# Mutating a helical minibinder against adenylyl-sulfate kinase

The target is bacterial adenylyl-sulfate kinase, an enzyme of sulfate activation. Its site is a mostly helical surface where hydrophobic side chains lie among charged ones.

Target sequence: MSFCLWLTGLPGSGKSTILRELAAMLASSGISAVSLSLDNIRKVITPEPRYTEEERAIVYRSLALMAKLLVMEGGKNVIIDATANRREYRDLARVLIPEFAEIYIRCPIETCEKREARRLGQPVEHDLYRHALDGTLKGGLPGISAPYEEPEHPEVVVRSDLLSPRESAKRIMAHIESRWPRQTQEKEKTC

Starting minibinder, 65 residues in three helices: MKSIEKQIDRLLEEFFKTGNSDFLDFFLEFFRKFYKSGNFKEFNKVFKMFDSLFDRFYKKRKKKR

Backbone model:
């Protein structure tokens, strides 16, 4: 059975690192999955992005339709790696794709900022999000030009500030195995 | 009258049977042209068209099996 996961979280929440660990666990279990990124869709639909709300609506809704096609018609397991600041974009995929799980990579803003500083390999001013708020950060951040709306009913929440990437991926993997188990020998139980 | 839906049906059938990616290219190019046109008010209609076509194709394929 094919499924779709949407990994959401603030920049610096560790989403990419957790995705890498999860992909390794899926592969070790013989589960193939396709990553569907916002950047890949934007490269084709909006090669000269302006990051307007109209652009976001088209790109994210097209992303959701593509995920639906891949899961339902293509028989692919799909992982969407996108913050998608507005809840409605993630909720659309939930409505379109019955076998869907929203994975919330939850991380306090202060921790996200520190992680971004370490990832860049240099001190980042503690006001990174402030620069996005006053318009000096090109491209903006989720939660700045349009506030980040937390999931209301995520299937999985991982505290990436409290769990290692491997521990976070294990919790996501546990959900996958619980909800979409491999077929078992239960059909062979006869009385 | 419904020639674009007929084209989409053919491309979806090829995608399902062979994994031919022509539909994926068609889909992305369609939305690129749509975005370039600036006619954003019609997006919901276009979205519903694709969603409905995917659902109908899925049901037709499921009945064959």
């Amino acid at each position: 059975m094919s499924f779709c996961l949407w990994l959401t979280g603030l920049p610096g929440s560790g989403k990419s690192t957790i995705l890498r660990e999860l992909a390794a666990m899926l592969a070790s279990s013989g589960i193939s999955a396709v990553s569907l990124s916002l950047d890949n869709i934007r490269k084709v639909i909006t090669p000269e992005p302006r990051y307007t709300e109209e652009e976001r609506a088209i790109v994210y809704r097209s992303l959701a339709l593509m995920a639906k096609l891949l899961v339902m018609e293509g028989g692919k397991n799909v992982i969407i790696d996108a913050t998608a600041n507005r809840r409605e974009y993630r909720d659309l995929a939930r409505v379109l794709i019955p076998e869907f799980a929203e994975i919330y990579i939850r991380c306090p803003i202060e921790t996200c900022e520190k992680r971004e500083a370490r990832r860049l390999g240099q001190p980042v001013e503690h006001d990174l999000y402030r620069h996005a708020l006053d318009g000096t950060l090109k491209g903006g951040l989720p939660g700045i030009s349009a506030p980040y709306e937390e999931p209301e009913h995520p299937e999985v929440v991982v505290r990436s500030d409290l769990l290692s990437p491997r521990e976070s991926a294990k919790r996501i993997m546990a959900h996958i195995e619980s909800r979409w188990p491999r077929q078992t020998q239960e059909k062979e139980k006869t009385c | 009258m419904k020639s674009i839906e007929k084209q989409i049906d053919r491309l979806l059938e090829e995608f399902f049977k062979t994994g031919n990616s022509d539909f994926l290219d068609f889909f992305l190019e369609f939305f690129r042209k749509f975005y370039k046109s600036g006619n954003f008010k019609e997006f919901n209609k276009v979205f519903k068209m694709f969603d409905s076509l995917f659902d109908r194709f899925y049901k037709k394929r499921k009945k064959k099996r």

Every structure and binding effect described here is computed, not measured. Each candidate is made from the best design so far, called the reference, and compared with it. Mutations are always in the binder.

## F43Y

What happens when F43Y adds a hydroxyl to a ring in helix 3?

Result: The candidate is expected to be a weaker binder. Tyrosine keeps phenylalanine's packing against target I58 and R61 and adds hydrogen bonds to target S62 and the I58 backbone. However, binder F27 and F31 lose touch with target S62, and binder F34 with target I58. Accommodating the hydroxyl may cost more in packing than it repays.

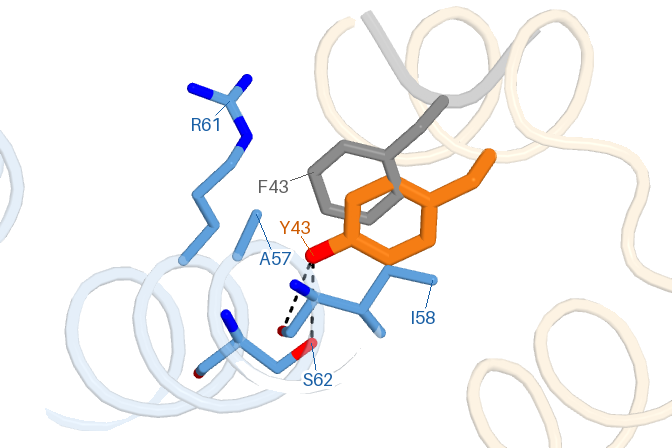
F43Y, with the old side chain gray, the new one orange, and target A57, I58, R61 and S62 blue. Only one of the repeated predictions is pictured each time, with dashes for its possible hydrogen bonds; the text goes by what most predictions agree on, which may be fewer bonds.

## D55N

Does removing a charge from helix 3 with D55N matter?

Result: Predicted binding is about the same, and the reference stays. The salt bridge to target K68 becomes a hydrogen bond, while some packing shifts elsewhere. Binder D51 also pairs with that lysine, which may cushion the change.

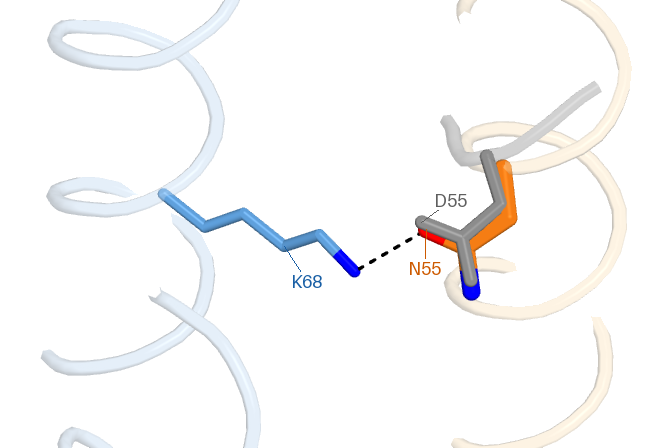
D55N beside target K68.

## Y35T+F43M+F47K

How does Y35T+F43M+F47K, replacing rings in helices 2 and 3, fare?

Result: A much weaker binder is expected. In the reference, Y35 hydrogen-bonds to target E55, F43 covers target I58, and F47 rests against target L65, L92 and L96. The candidate cannot be placed reliably, but lost rings and a charge facing leucines are plausible causes.

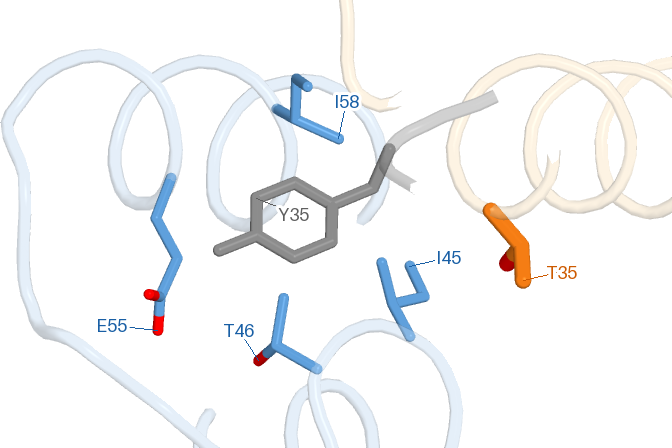
Y35T overlaid on the reference pose, with target I45, T46, E55 and I58.

## F15I+F43L+Y58F

What if the replacements are all hydrophobic, as in F15I+F43L+Y58F?

Result: This is expected to be a far weaker binder, with no dependable pose. F15 in helix 1 normally touches target L69 and G74, F43 meets target I58 and R61, and Y58 meets target M72 and E73. Shape may matter as well as hydrophobicity, though no single mutation can be blamed.

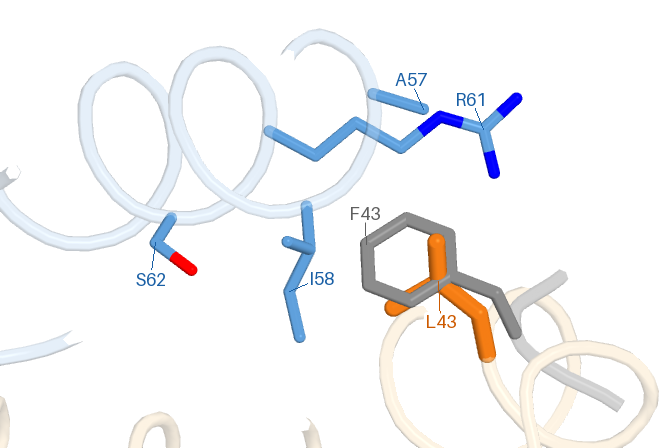
F43L near target A57, I58, R61 and S62.

## F16M+F23Y+F40R

What comes of changing a phenylalanine in each helix with F16M+F23Y+F40R?

Result: The prediction is a much weaker binder. F16 only grazes target E73, whereas F23 lies against target L69 and F40 against target E54 and I58. More polar groups may suit that leucine and isoleucine poorly, but the new contacts are uncertain.

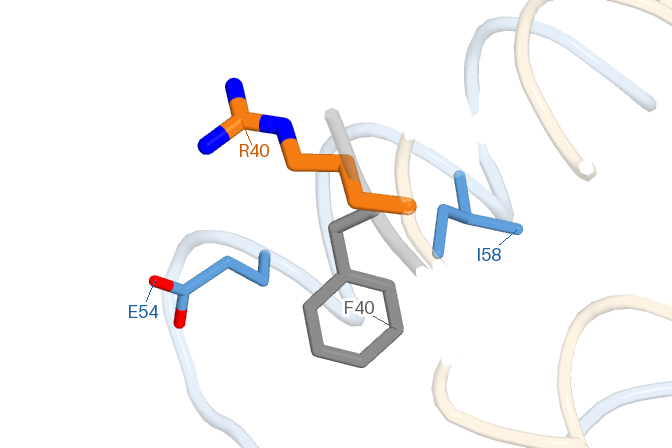
F40R with target E54 and I58.

## R32W

How does a broad ring in helix 2, R32W, affect the design?

Result: The candidate is expected to be a much weaker binder. Arginine lies along target V44 and I45, while tryptophan's placement is unresolved. A rigid ring may be unable to follow the same path.

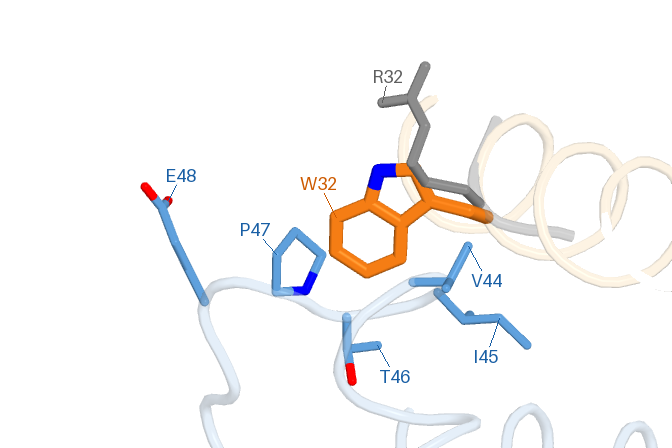
R32W superimposed on the reference pose, beside target V44, I45, T46, P47 and E48.

## F23R+L28A+D55S

What does F23R+L28A+D55S do across helices 2 and 3?

Result: It is expected to make a far weaker binder, and no clear pose emerges. The original residues supply F23's packing on target L69, L28's on target V44, I45 and M66, and D55's salt bridge to target K68. Reduced hydrophobic cover is a likely contributor.

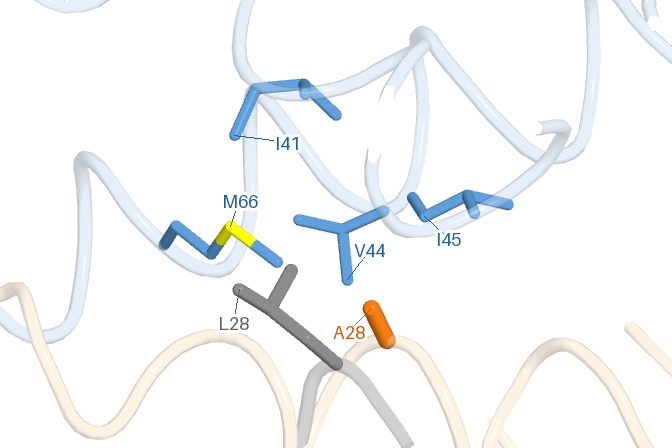
L28A facing target I41, V44, I45 and M66.

## F27L

What happens when F27L trades a helix 2 ring for a smaller, branched side chain?

Result: This candidate is expected to be a stronger binder and becomes the reference. Phenylalanine touches target S62, L65 and M66, while leucine keeps only M66. Binder L28 now reaches target I41 and binder F31 reaches target L65, although binder F34 leaves target I58 and binder N44 loses its hydrogen bond to target R61. The smaller residue may let its neighbors settle more snugly.

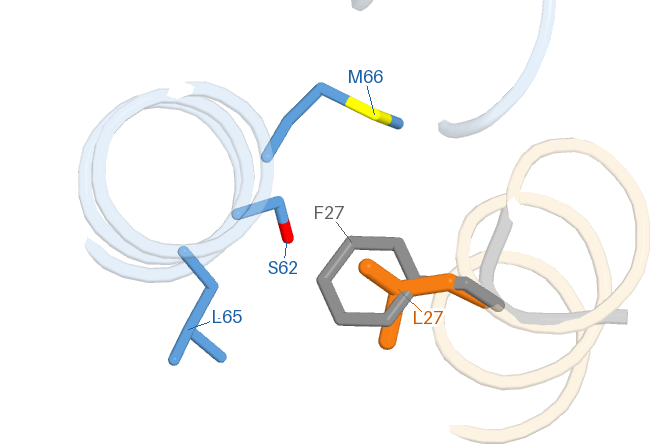
F27L beside target S62, L65 and M66.

## L28F+F43W+R61W

With F27L carried forward, how does the bulkier L28F+F43W+R61W compare?

Result: A far weaker binder is expected. In the reference, L28 nestles among target I41, V44, I45 and M66, F43 covers target I58, and the binder's own R61 forms a salt bridge with target E73. Crowding or the lost charge could be responsible, but there is no trustworthy pose to check.

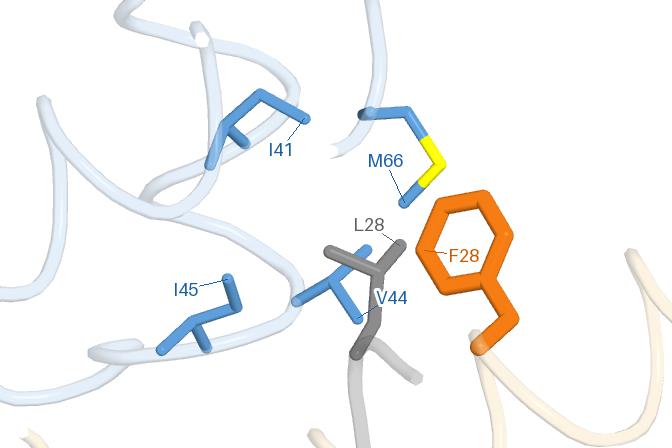
L28F among target I41, V44, I45 and M66.

## Y35W

What does enlarging a helix 2 ring with Y35W do?

Result: The design is expected to be a much weaker binder. Tryptophan retains packing against target T46, E55 and I58 and adds target E54, but the hydrogen bond to E55 disappears. That loss may contribute, though the contacts do not clearly explain so large a drop.

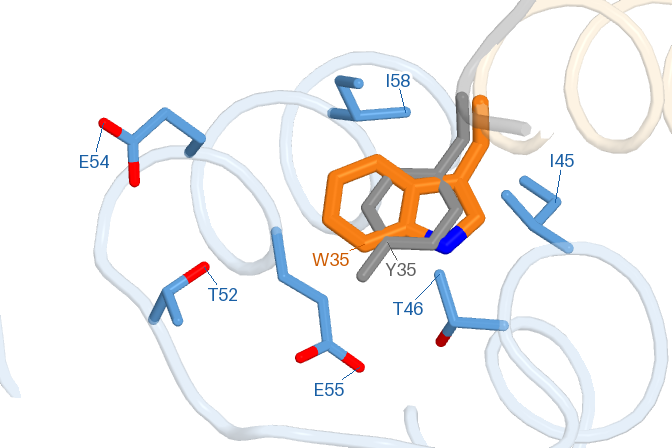
Y35W with target T46, E54, E55 and I58.

## L27A+F31R+D51S

How does the design respond to L27A+F31R+D51S in helices 2 and 3?

Result: It is predicted to become a much weaker binder, of uncertain orientation. Beforehand, L27 touches target M66, F31 sits against target I45, S62 and L65, and D51 pairs with target K68. Together, the mutations probably thin the packing, bury a charge and remove a salt bridge.

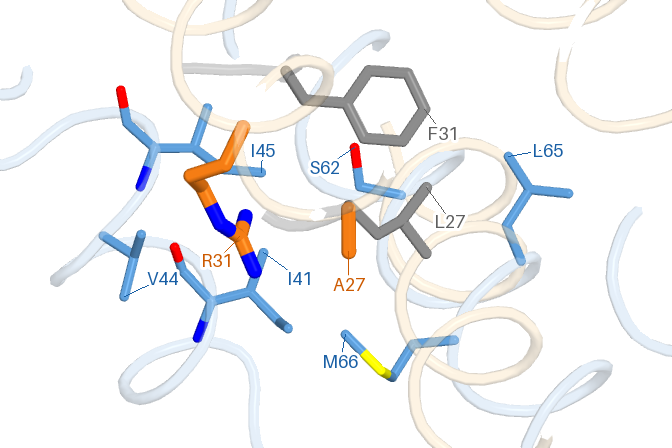
F31R and L27A overlaid on the reference pose, with target I45, S62, L65 and M66.

## R32L

What if position 32 takes a compact hydrophobic residue, R32L?

Result: This is expected to be a far weaker binder, and it cannot be positioned with confidence. In the current reference, arginine hydrogen-bonds to the backbone of target V44 and touches target I45 and P47. Since both leucine and tryptophan fare poorly, the position seems to favor a long, flexible chain with a charged tip.

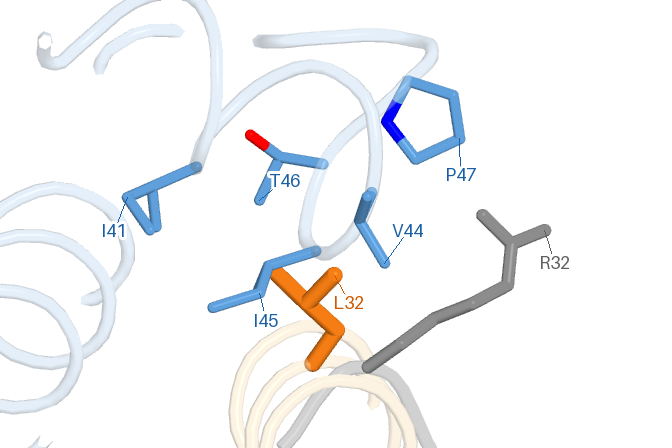
R32L laid onto the reference pose, near target V44, I45, T46 and P47.

## Y35R+N44Y+D55T

What follows from changing polar residues in helices 2 and 3 with Y35R+N44Y+D55T?

Result: A much weaker binder is expected. N44 only brushes target R61, but Y35 hydrogen-bonds to target E55 and D55 pairs with target K68. The new arrangement is unclear, so the lost ring, lost charge and added bulk all remain suspects.

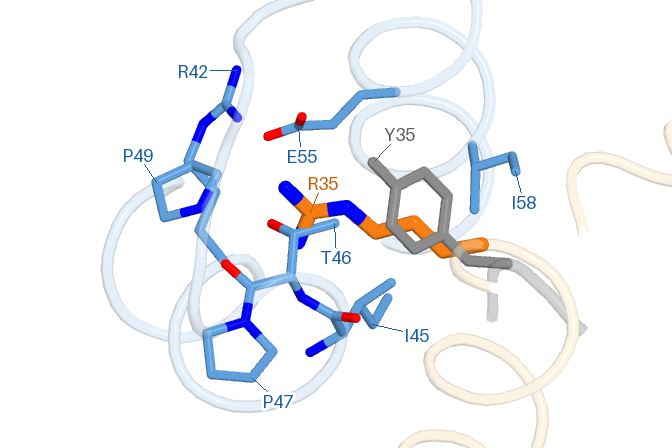
Y35R from the combined candidate, overlaid on the reference pose near target T46, P47, E55 and I58.

## Y35R

What does Y35R do alone?

Result: By itself, it is expected to give a much weaker binder, so it could account for the previous outcome. Arginine might in principle pair with target E55, but no reliable pose supports that. It probably cannot replace a ring's packing against target T46 and I58.

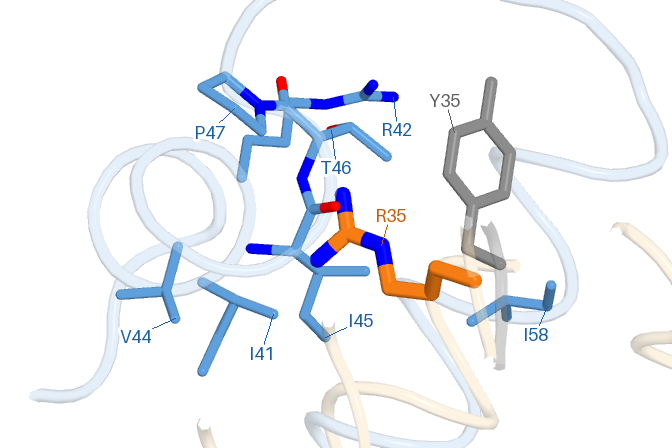
Y35R alone on the reference pose, with target R42, I45, T46 and I58.

## Y35W+F43W+L53E

How does Y35W+F43W+L53E, enlarging rings and adding a charge to helix 3, turn out?

Result: The candidate is expected to be a stronger binder and becomes the reference. W35 packs against target E54, E55 and I58, giving up tyrosine's hydrogen bond and its contact with target T46. W43 keeps phenylalanine's contacts with target I58 and R61, while position 53 has no steady target contact before or after.

Elsewhere, binder F16, E29 and F40 gain contacts with target E73, V44 and A57, respectively. Binder F15 leaves target G74, and binder F31 leaves target I45 and S62. Y35W is unfavorable alone, so context matters. The tryptophans may fit jointly around target I58, but an indirect contribution from L53E cannot be excluded.

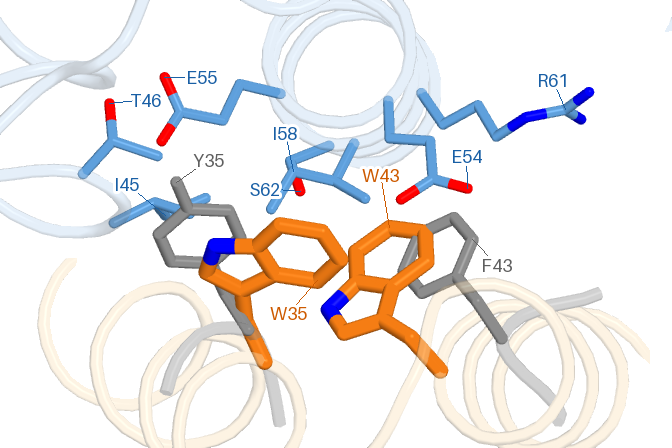
Y35W and F43W with target E54, E55, I58 and R61.

## The design with F27L+Y35W+F43W+L53E

The best design overall carries these four mutations. It is expected to be a much stronger binder than the start, and its interface is predicted with confidence.

Final sequence: MKSIEKQIDRLLEEFFKTGNSDFLDFLLEFFRKFWKSGNFKEWNKVFKMFDSEFDRFYKKRKKKR

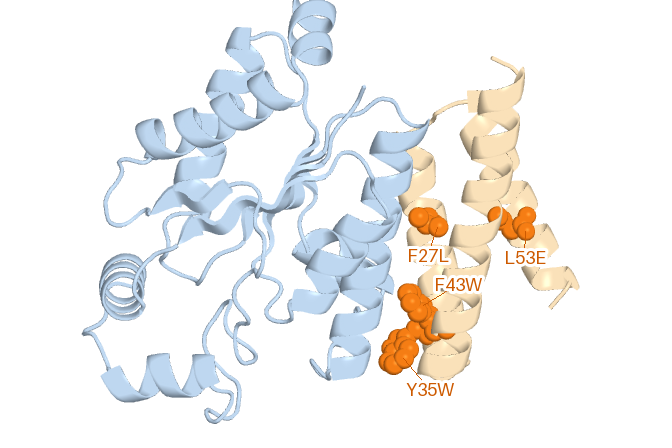
The whole final complex, with the target pale blue, the binder pale orange and side chains that differ from the start as orange spheres.

## What this target wants from a binder

The predictions favor a closely fitted hydrophobic face. Binder L24, L27, L28 and F31 cover the patch around target I45, L65 and M66, with leucine preferred over phenylalanine at 27. Binder W35, F40 and W43 surround target I58, binder F47 reaches target L65 and L92, and binder F15, F23 and F54 gather around target L69.

At the edges, the favored design keeps binder R32 at the target V44 backbone, binder D51 and D55 beside target K68, and binder R61 beside target E73. Neutral asparagine does about as well at 55.

The predictions argue against tyrosine at binder position 43, leucine or tryptophan at 32, and arginine at 35, and against combinations that shrink or add charge to several packing residues. Tryptophan at 35 is favored only alongside F43W+L53E, so those mutations are best treated as a set.